Client: The target is an acetyltransferase (GNAT) family protein from Burkholderiales: MTPDHLLTVERVAREHHDLVAALLYRYLSELGASTDYPYLHLYWQEAGRTPYLFRVGDNVAGFALVRNIERGLHEIAEFWVEPRYRRRGAGRAAALALFQAHPGEWSVASYPGNVGAELFWRNATAGFRPHIAPSHDRGASVYRFRSPADAGNTLLRESASPSAER

The starting minibinder is: MARRKTEAEREREAFRAGAESALRKIRESPQARAFLIRNHGKNGPARWIAELEELLRNPDEISPEEFFERLA

This is the structural model for those sequences.
């Protein structure tokens, strides 16, 4: 029995392409980026591209597009949670679920000028002890880290142990 | 002899460092201010500065989740 407020992260079947496209449009609009995104269809054609939907209960709450861009190197190409579902750590939970689903090396970056995303990624990746470096694009930071094969269990244990302020 | 940091301590340190960087960027970068205006209205930069300053005055009293909820 799953509570209707629990965040879930699931791979997206091709039949839901238009749903992801609608969420992507809203995300790109929020960024002030071009809403012409010619790469979405590749997420159902190329093995190294994985599309995800986020739900809170039965409600669609966001999406992500994940890429394996080189041998064992993953990136979050796009990541968005609807503002009304940005509560109780939902975004962080979604990000951690993605890192757990794709063990290996990660390279995650914020959109230039998006200070909220920079804070978000710094908080969401802290448990992995990322190497943080500026990108060639001013105003962005790149977070490099490794998500181990048992990332969910490892992260849960580390979070539980350190949170007990002994 | 240095004590090994807990996960909670590391998380707090990372968030505090991020908050300091964000505050500096909002003050110094027109791109950062424009982004906040687009997403939070004309008072977005001032609102973010106020919340970041409050966090930095009281770093143990405002969790990252509380901070993001205030600005969501």
């Amino acid at each position: 029995m799953t509570p209707d407020h629990l965040l879930t992260v699931e791979r997206v079947a091709r039949e839901h392409h238009d749903l992801v496209a609608a969420l992507l449009y809203r995300y790109l609009s929020e960024l002030g980026a071009s809403t012409d995104y010619p790469y979405l269809h590749l997420y159902w054609q190329e093995a190294g591209r994985t599309p995800y939907l986020f739900r809170v209960g039965d409600n669609v709450a966001g999406f992500a597009l994940v890429r394996n861009i080189e041998r064992g190197l993953h990136e979050i190409a796009e990541f968005w949670v609807e503002p009304r579902y940005r509560r109780r750590g939902a975004g962080r939970a979604a990000a951690l679920a993605l890192f757990q689903a794709h063990p290996g090396e990660w390279s995650v970056a914020s959109y230039p000028g998006n200070v909220g995303a920079e804070l978000f990624w710094r908080n969401a990746t802290a448990g992995f002890r990322p190497h943080i470096a500026p990108s060639h694009d001013r105003g962005a930071s790149v977070y490099r880290f490794r998500s181990p094969a048992d990332a969910g269990n490892t992260l849960l244990r580390e979070s539980a142990s350190p949170s007990a302020e002994r | 002899m240095a004590r090994r940091k807990t996960e909670a301590e590391r998380e707090r340190e990372a968030f505090r460092a991020g908050a300091e960087s964000a505050l500096r960027k909002i003050r110094e970068s027109p791109q950062a201010r424009a982004f906040l205006i687009r997403n939070h209205g004309k008072n977005g930069p001032a609102r973010w500065i106020a919340e970041l300053e409050e966090l930095l005055r009281n770093p143990d009293e405002i969790s990252p989740e509380e901070f993001f909820e205030r600005l969501a």

Consultant: All structures and changes in binding discussed here are computed predictions, not measurements.

Client: What does L36F+F67S do? Binder L36 rests on target V115, and binder F67 on target L119.

Consultant: Predicted affinity decreases sharply, and the model cannot place the binder with confidence. Phenylalanine may crowd V115, while small, polar serine probably leaves L119 uncovered. Either could be responsible. The starting design remains the baseline.

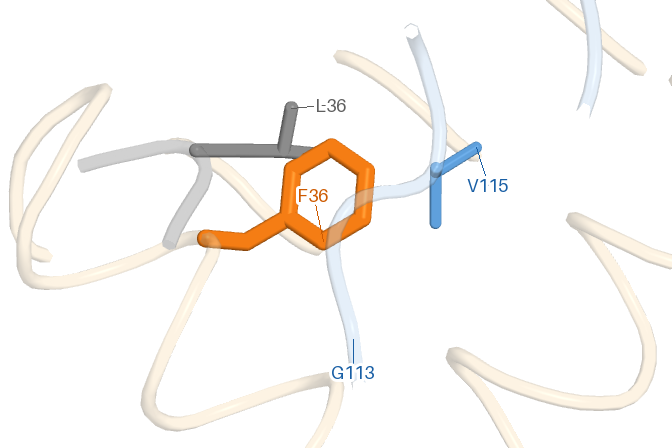
L36F near target G113 and V115, with the old side chain gray, the new one orange and target residues blue. Only one of the repeated predictions is pictured each time, with dashes for its possible hydrogen bonds; some don't hold up in repeat predictions, and the text doesn't count them.

Client: How about R10K+L52Y? R10 lies against target R129 despite their like charges, and L52 grazes target L119.

Consultant: This design is far inferior by the score, with no reliable binding arrangement. Lysine keeps the charge, so I suspect the bulkier tyrosine disturbs the packing of the binder's third helix, though the mutations are not separated.

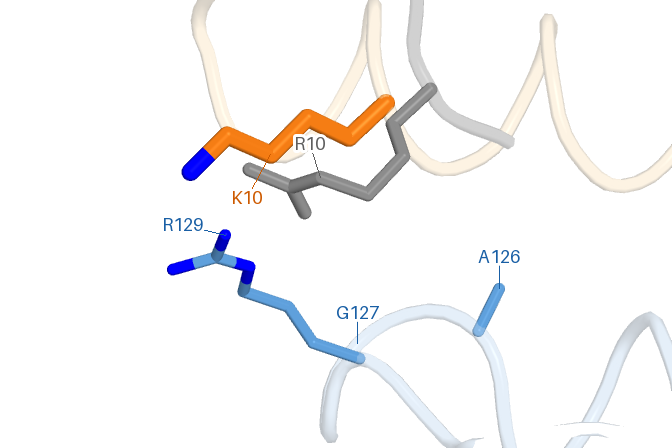
R10K beside target A126, G127 and R129.

Client: And L52Q+F67I, where both original residues reach target L119?

Consultant: It is much less likely to bind, by the model, and its position is uncertain. Glutamine puts a polar group in a hydrophobic spot, and branched isoleucine may not replace the reach of F67's ring.

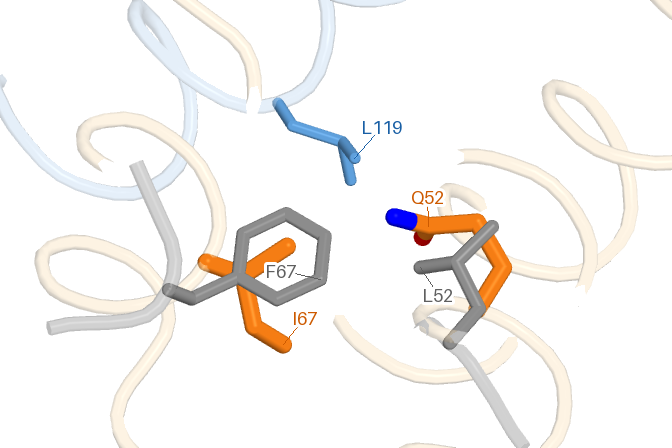
L52Q+F67I around target L119.

Client: Next is F35P+L52T. F35 nestles against target L31, G113 and N114, while L52 just brushes target L119.

Consultant: The pair is expected to reduce affinity greatly, and no trustworthy complex emerges. Proline removes the ring and tends to break helices, while threonine shrinks another hydrophobic side chain, so the fold itself may suffer.

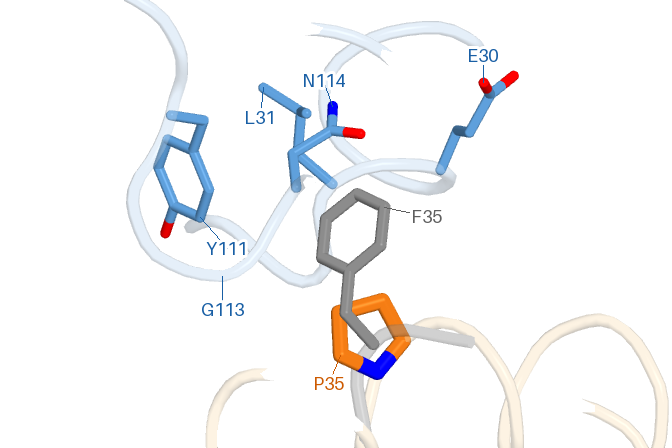
F35P, overlaid on the earlier design's pose, with target E30, L31, Y111, G113 and N114.

Client: What about F35V+R38F? F35 has those same partners, and R38 leans on target G32.

Consultant: That comes out far behind in the prediction. V35 keeps target G113 and N114 but misses L31, while F38 covers target E30, L31 and G32. Several other contacts disappear, including binder N39's hydrogen bond to the target E30 backbone. A ring at 38 apparently cannot substitute for one at 35.

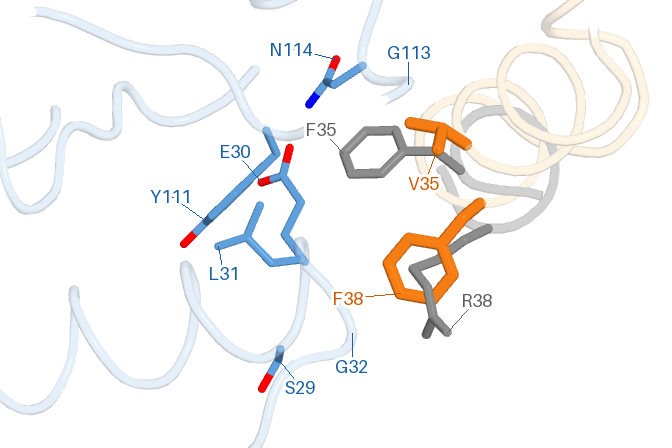
F35V+R38F among target S29 to G32, Y111, G113 and N114.

Client: Consider E7A+A72R. E7 skims target A126 and G127, and the terminal A72 hardly reaches target R86.

Consultant: Predicted affinity increases, making this the new baseline. A7 has no lasting target contact, but R72 lies against target R86, and binder E65 now meets target G89. Arginine's long side chain may add enough packing to offset the like charge of nearby target R87, although E7A could also contribute.

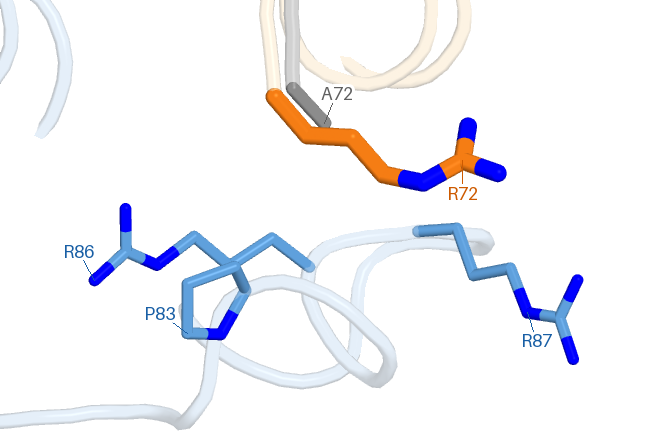
A72R next to target P83, R86 and R87.

Client: On that baseline, what does R10E+Q31H do? R10 sits against target R129, and Q31 against target P112 and G113.

Consultant: It is inferior by the score, so the baseline stands. E10 forms a salt bridge with R129, H31 hydrogen-bonds to the P112 backbone, and binder F35 picks up target Y111. These attractive contacts do not explain the decline, though the packing lost at both positions may matter.

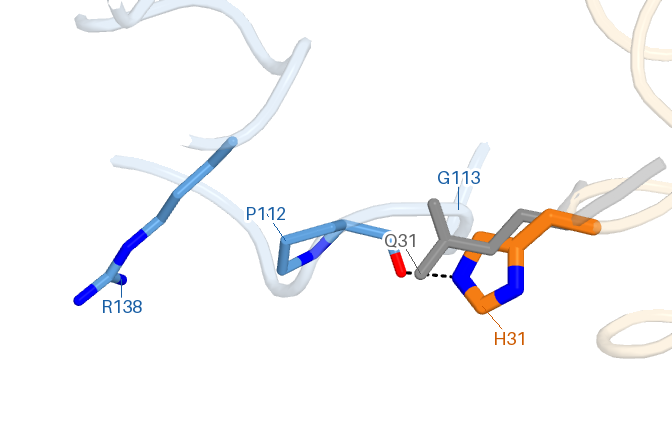
Q31H near target P112, G113 and R138.

Client: How does G18M+W48Y fare? G18 is at the fringe of target L119 and R122, and W48 rests on target G116.

Consultant: The model finds it much less likely to bind and gives no dependable placement. Having no side chain, glycine may let the first helix approach closely where methionine cannot. Tyrosine also offers less surface than tryptophan.

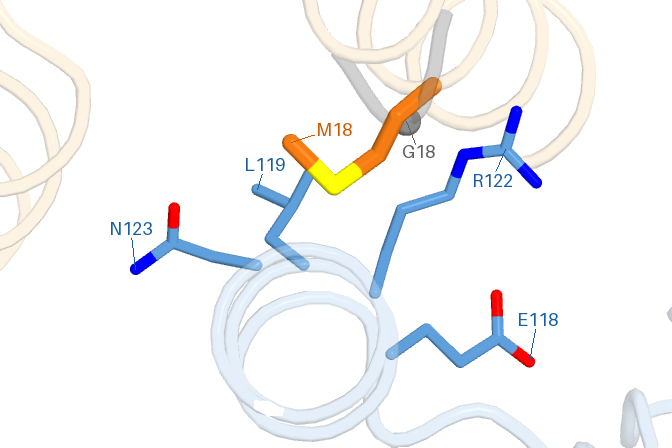
G18M facing target E118, L119, R122 and N123.

Client: And F15A+G18V? F15 covers target L119 and N123, with G18 lightly touching target L119 and R122.

Consultant: A large decrease in affinity is predicted, without a convincing complex. Alanine presumably strips hydrophobic cover from L119, and valine adds bulk where space may be tight.

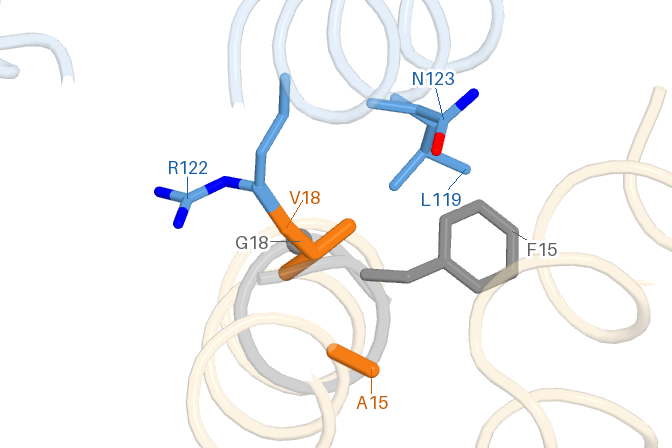
F15A+G18V opposite target L119, R122 and N123.

Client: Take A17N+R72I. A17 grazes target R122, and R72 lies along target R86, close to R87.

Consultant: This falls far behind the baseline in the prediction. N17 still grazes R122 and I72 still meets R86. Binder Q31 loses target G113, while binder W48 gains target V115. Such modest shifts hardly explain the drop, though asparagine's weaker preference for helices could play a part.

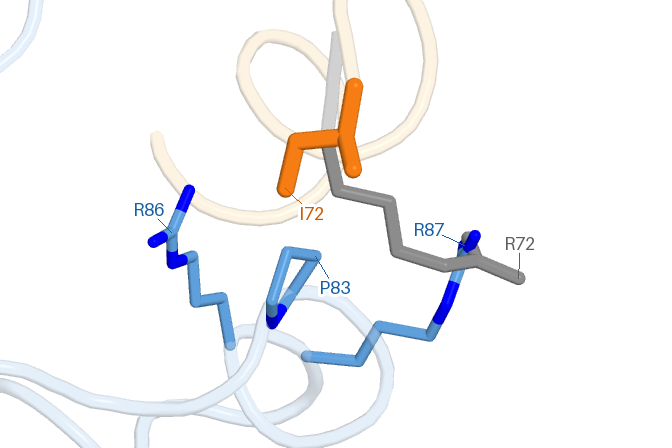
R72I with target P83, R86 and R87.

Client: What about K25R+R72K? K25 touches target V115, forms a salt bridge with target E118 and hydrogen-bonds to the target G139 backbone. R72 rests on target R86.

Consultant: Although both charges are preserved, the design is expected to reduce affinity substantially. R25 retains all those interactions, whereas K72 loses R86 and stays near positive target R87. That suggests arginine's broad, flat tip matters at 72, though R25 may carry a hidden cost.

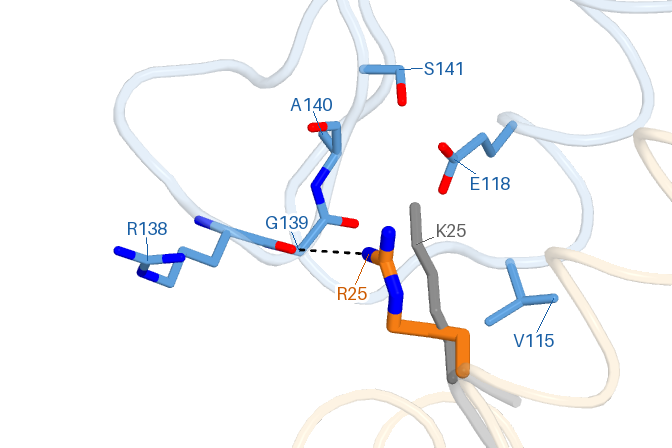
K25R beside target V115, E118 and R138 to S141.

Client: Then N39A+L55Y. N39 touches target E30 and hydrogen-bonds to its backbone, while L55 has no consistent target partner.

Consultant: This one is superior by the score and becomes the baseline. A39 gives up the hydrogen bond but still touches E30, and Y55 makes no lasting target contact. Binder F35 gains target Y111, and binder R72 gains target R84. Helix-favoring alanine or the new tyrosine may settle the binder into a better fit.

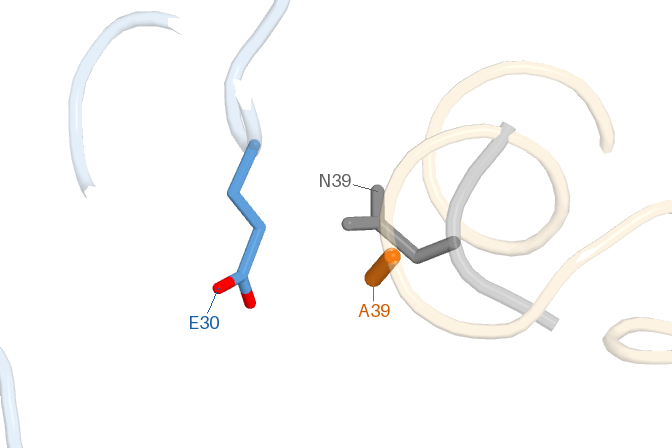
N39A against target E30.

Client: What happens with G18E+K25H? G18 borders target L119 and R122, and K25 touches target V115 and pairs with target E118.

Consultant: Predicted affinity decreases steeply, and the binder's location becomes unclear. Histidine, shorter and mostly neutral, probably forfeits the salt bridge. Every side chain tried at 18 accompanies the same collapse, consistent with crowding, although each comes with another mutation.

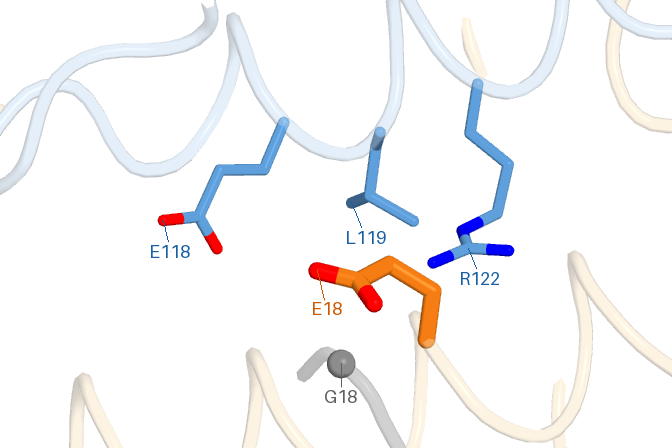
G18E near target E118, L119 and R122.

Client: How about E69M+R72E? E69 lies against target R87, and R72 now spans target P83, R84 and R86.

Consultant: It is less likely to bind, by the model. Both new residues touch R87, but R72's former partners are lost, as are binder R10's contact with target R129 and binder E65's with target G89. Negative charge at 72 seems not to repay the lost packing, and methionine removes a potentially helpful charge at 69.

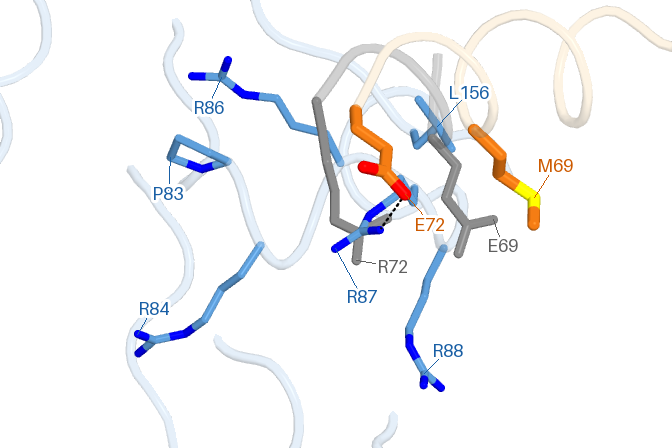
E69M+R72E amid target P83, R84, R86, R87, R88 and L156.

Client: And A14R+A32N? A14 sits against target R122, and A32 only skims target G113 and V115.

Consultant: The prediction puts it behind the baseline. R14 makes a backbone hydrogen bond with R122, and N32 presses on G113 and V115, hydrogen-bonding to the latter's backbone. However, binder E11 loses its salt bridge to target R92, and binder R10 and E65 lose target contacts. The larger residues may nudge the binder out of place.

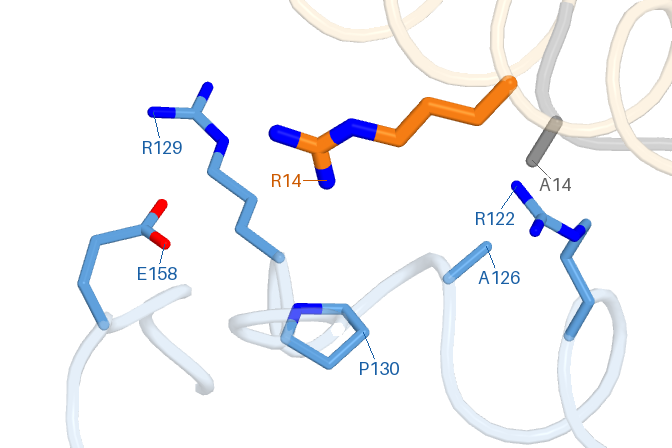
A14R with target R122, A126, R129, P130 and E158.

Client: What does Q31E+R38Y do? Q31 touches target G113 and hydrogen-bonds to the target P112 backbone. R38 touches target L31 and G32, hydrogen-bonding to the L31 backbone.

Consultant: Expect greatly reduced affinity. E31 merely touches P112, plausibly because glutamate cannot donate the hydrogen bond. Y38 keeps the packing but bonds to the target S29 backbone instead. Binder F35 loses target Y111, and binder R72 loses target P83 and R84, suggesting a wider shift.

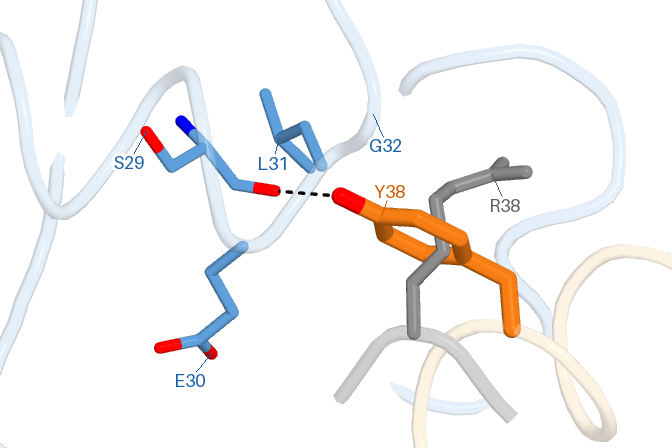
R38Y alongside target S29, E30, L31 and G32.

Client: Now S21E+E65D. S21 has no persistent target contact, and E65 rests on target G89.

Consultant: The pair is expected to enhance affinity and is carried forward as the baseline. E21 likewise has no target partner. D65 keeps G89 and forms a salt bridge with target R92, while binder E11 loses its own. Binder E69 gains a hydrogen bond to the target R88 backbone, though binder A14 and R72 shed some packing. Shorter aspartate may position the charge better, but E21 could also help indirectly.

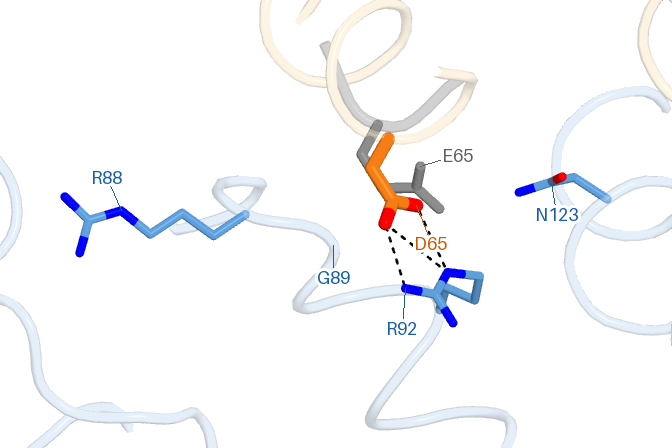
E65D near target R88, G89, R92 and N123.

Client: How does F68W+R72V fare? F68 lies on target L119 and F120, and R72 on target P83, R86 and R87.

Consultant: Predicted affinity decreases. W68 adds target G116, while V72 keeps only R87, with a backbone hydrogen bond. Binder E11 regains target R92, but binder D65 loses target G89 and R92, and binder P64 loses target N123. The larger ring may displace the fourth helix, or valine may anchor it poorly.

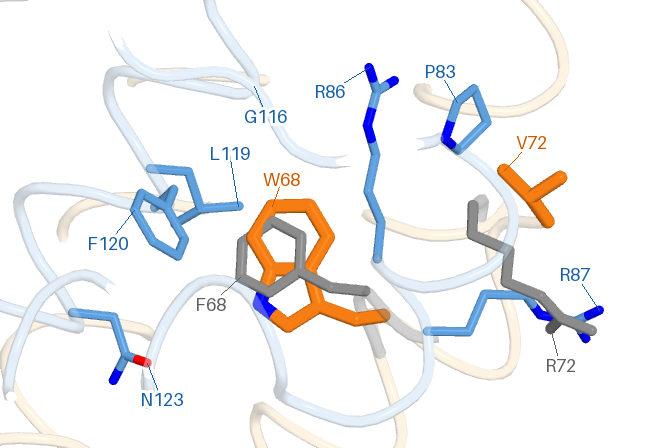
F68W+R72V with target P83, R86, R87, G116, L119, F120 and N123.

Client: Which design is best overall?

Consultant: The one carrying E7A+S21E+N39A+L55Y+E65D+A72R. It comes out far ahead of the start in the prediction, with a confidently modelled interface.

Its sequence is: MARRKTAAEREREAFRAGAEEALRKIRESPQARAFLIRAHGKNGPARWIAELEEYLRNPDEISPDEFFERLR

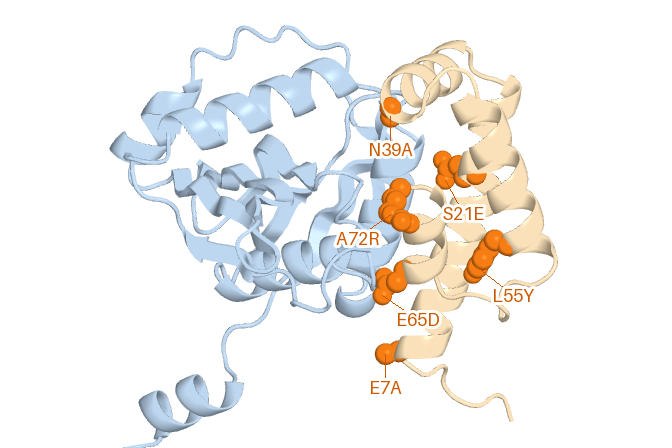
The final complex, with the target pale blue, the binder pale orange and side chains that differ from the start as orange spheres.

Client: So what does this target want from a binder?

Consultant: The predictions favor hydrophobic cover for the target helix carrying V115, G116, L119 and F120, supplied by binder F15, I26, L36, W48, F67 and F68. They also favor an aromatic ring at binder 35, reaching target L31, Y111, G113 and N114.

Around that center, they favor lysine at binder 25 for target E118, and hydrogen-bond donors Q31 and R38 for the backbones of target P112 and L31. Small alanine serves at binder 39. Acidic binder D65 and E69 suit the target's arginine-rich stretch from R87 to R92, while binder 72 does best with arginine, apparently for its packing.

Since mutations come in pairs, individual preferences remain inferences. The predictions argue against adding a side chain at binder 18, replacing L52 with polar residues, shrinking the phenylalanines, placing rings at 38 or enlarging A14 and A32. A new salt bridge or hydrogen bond does not guarantee higher predicted affinity, especially when established contacts are lost.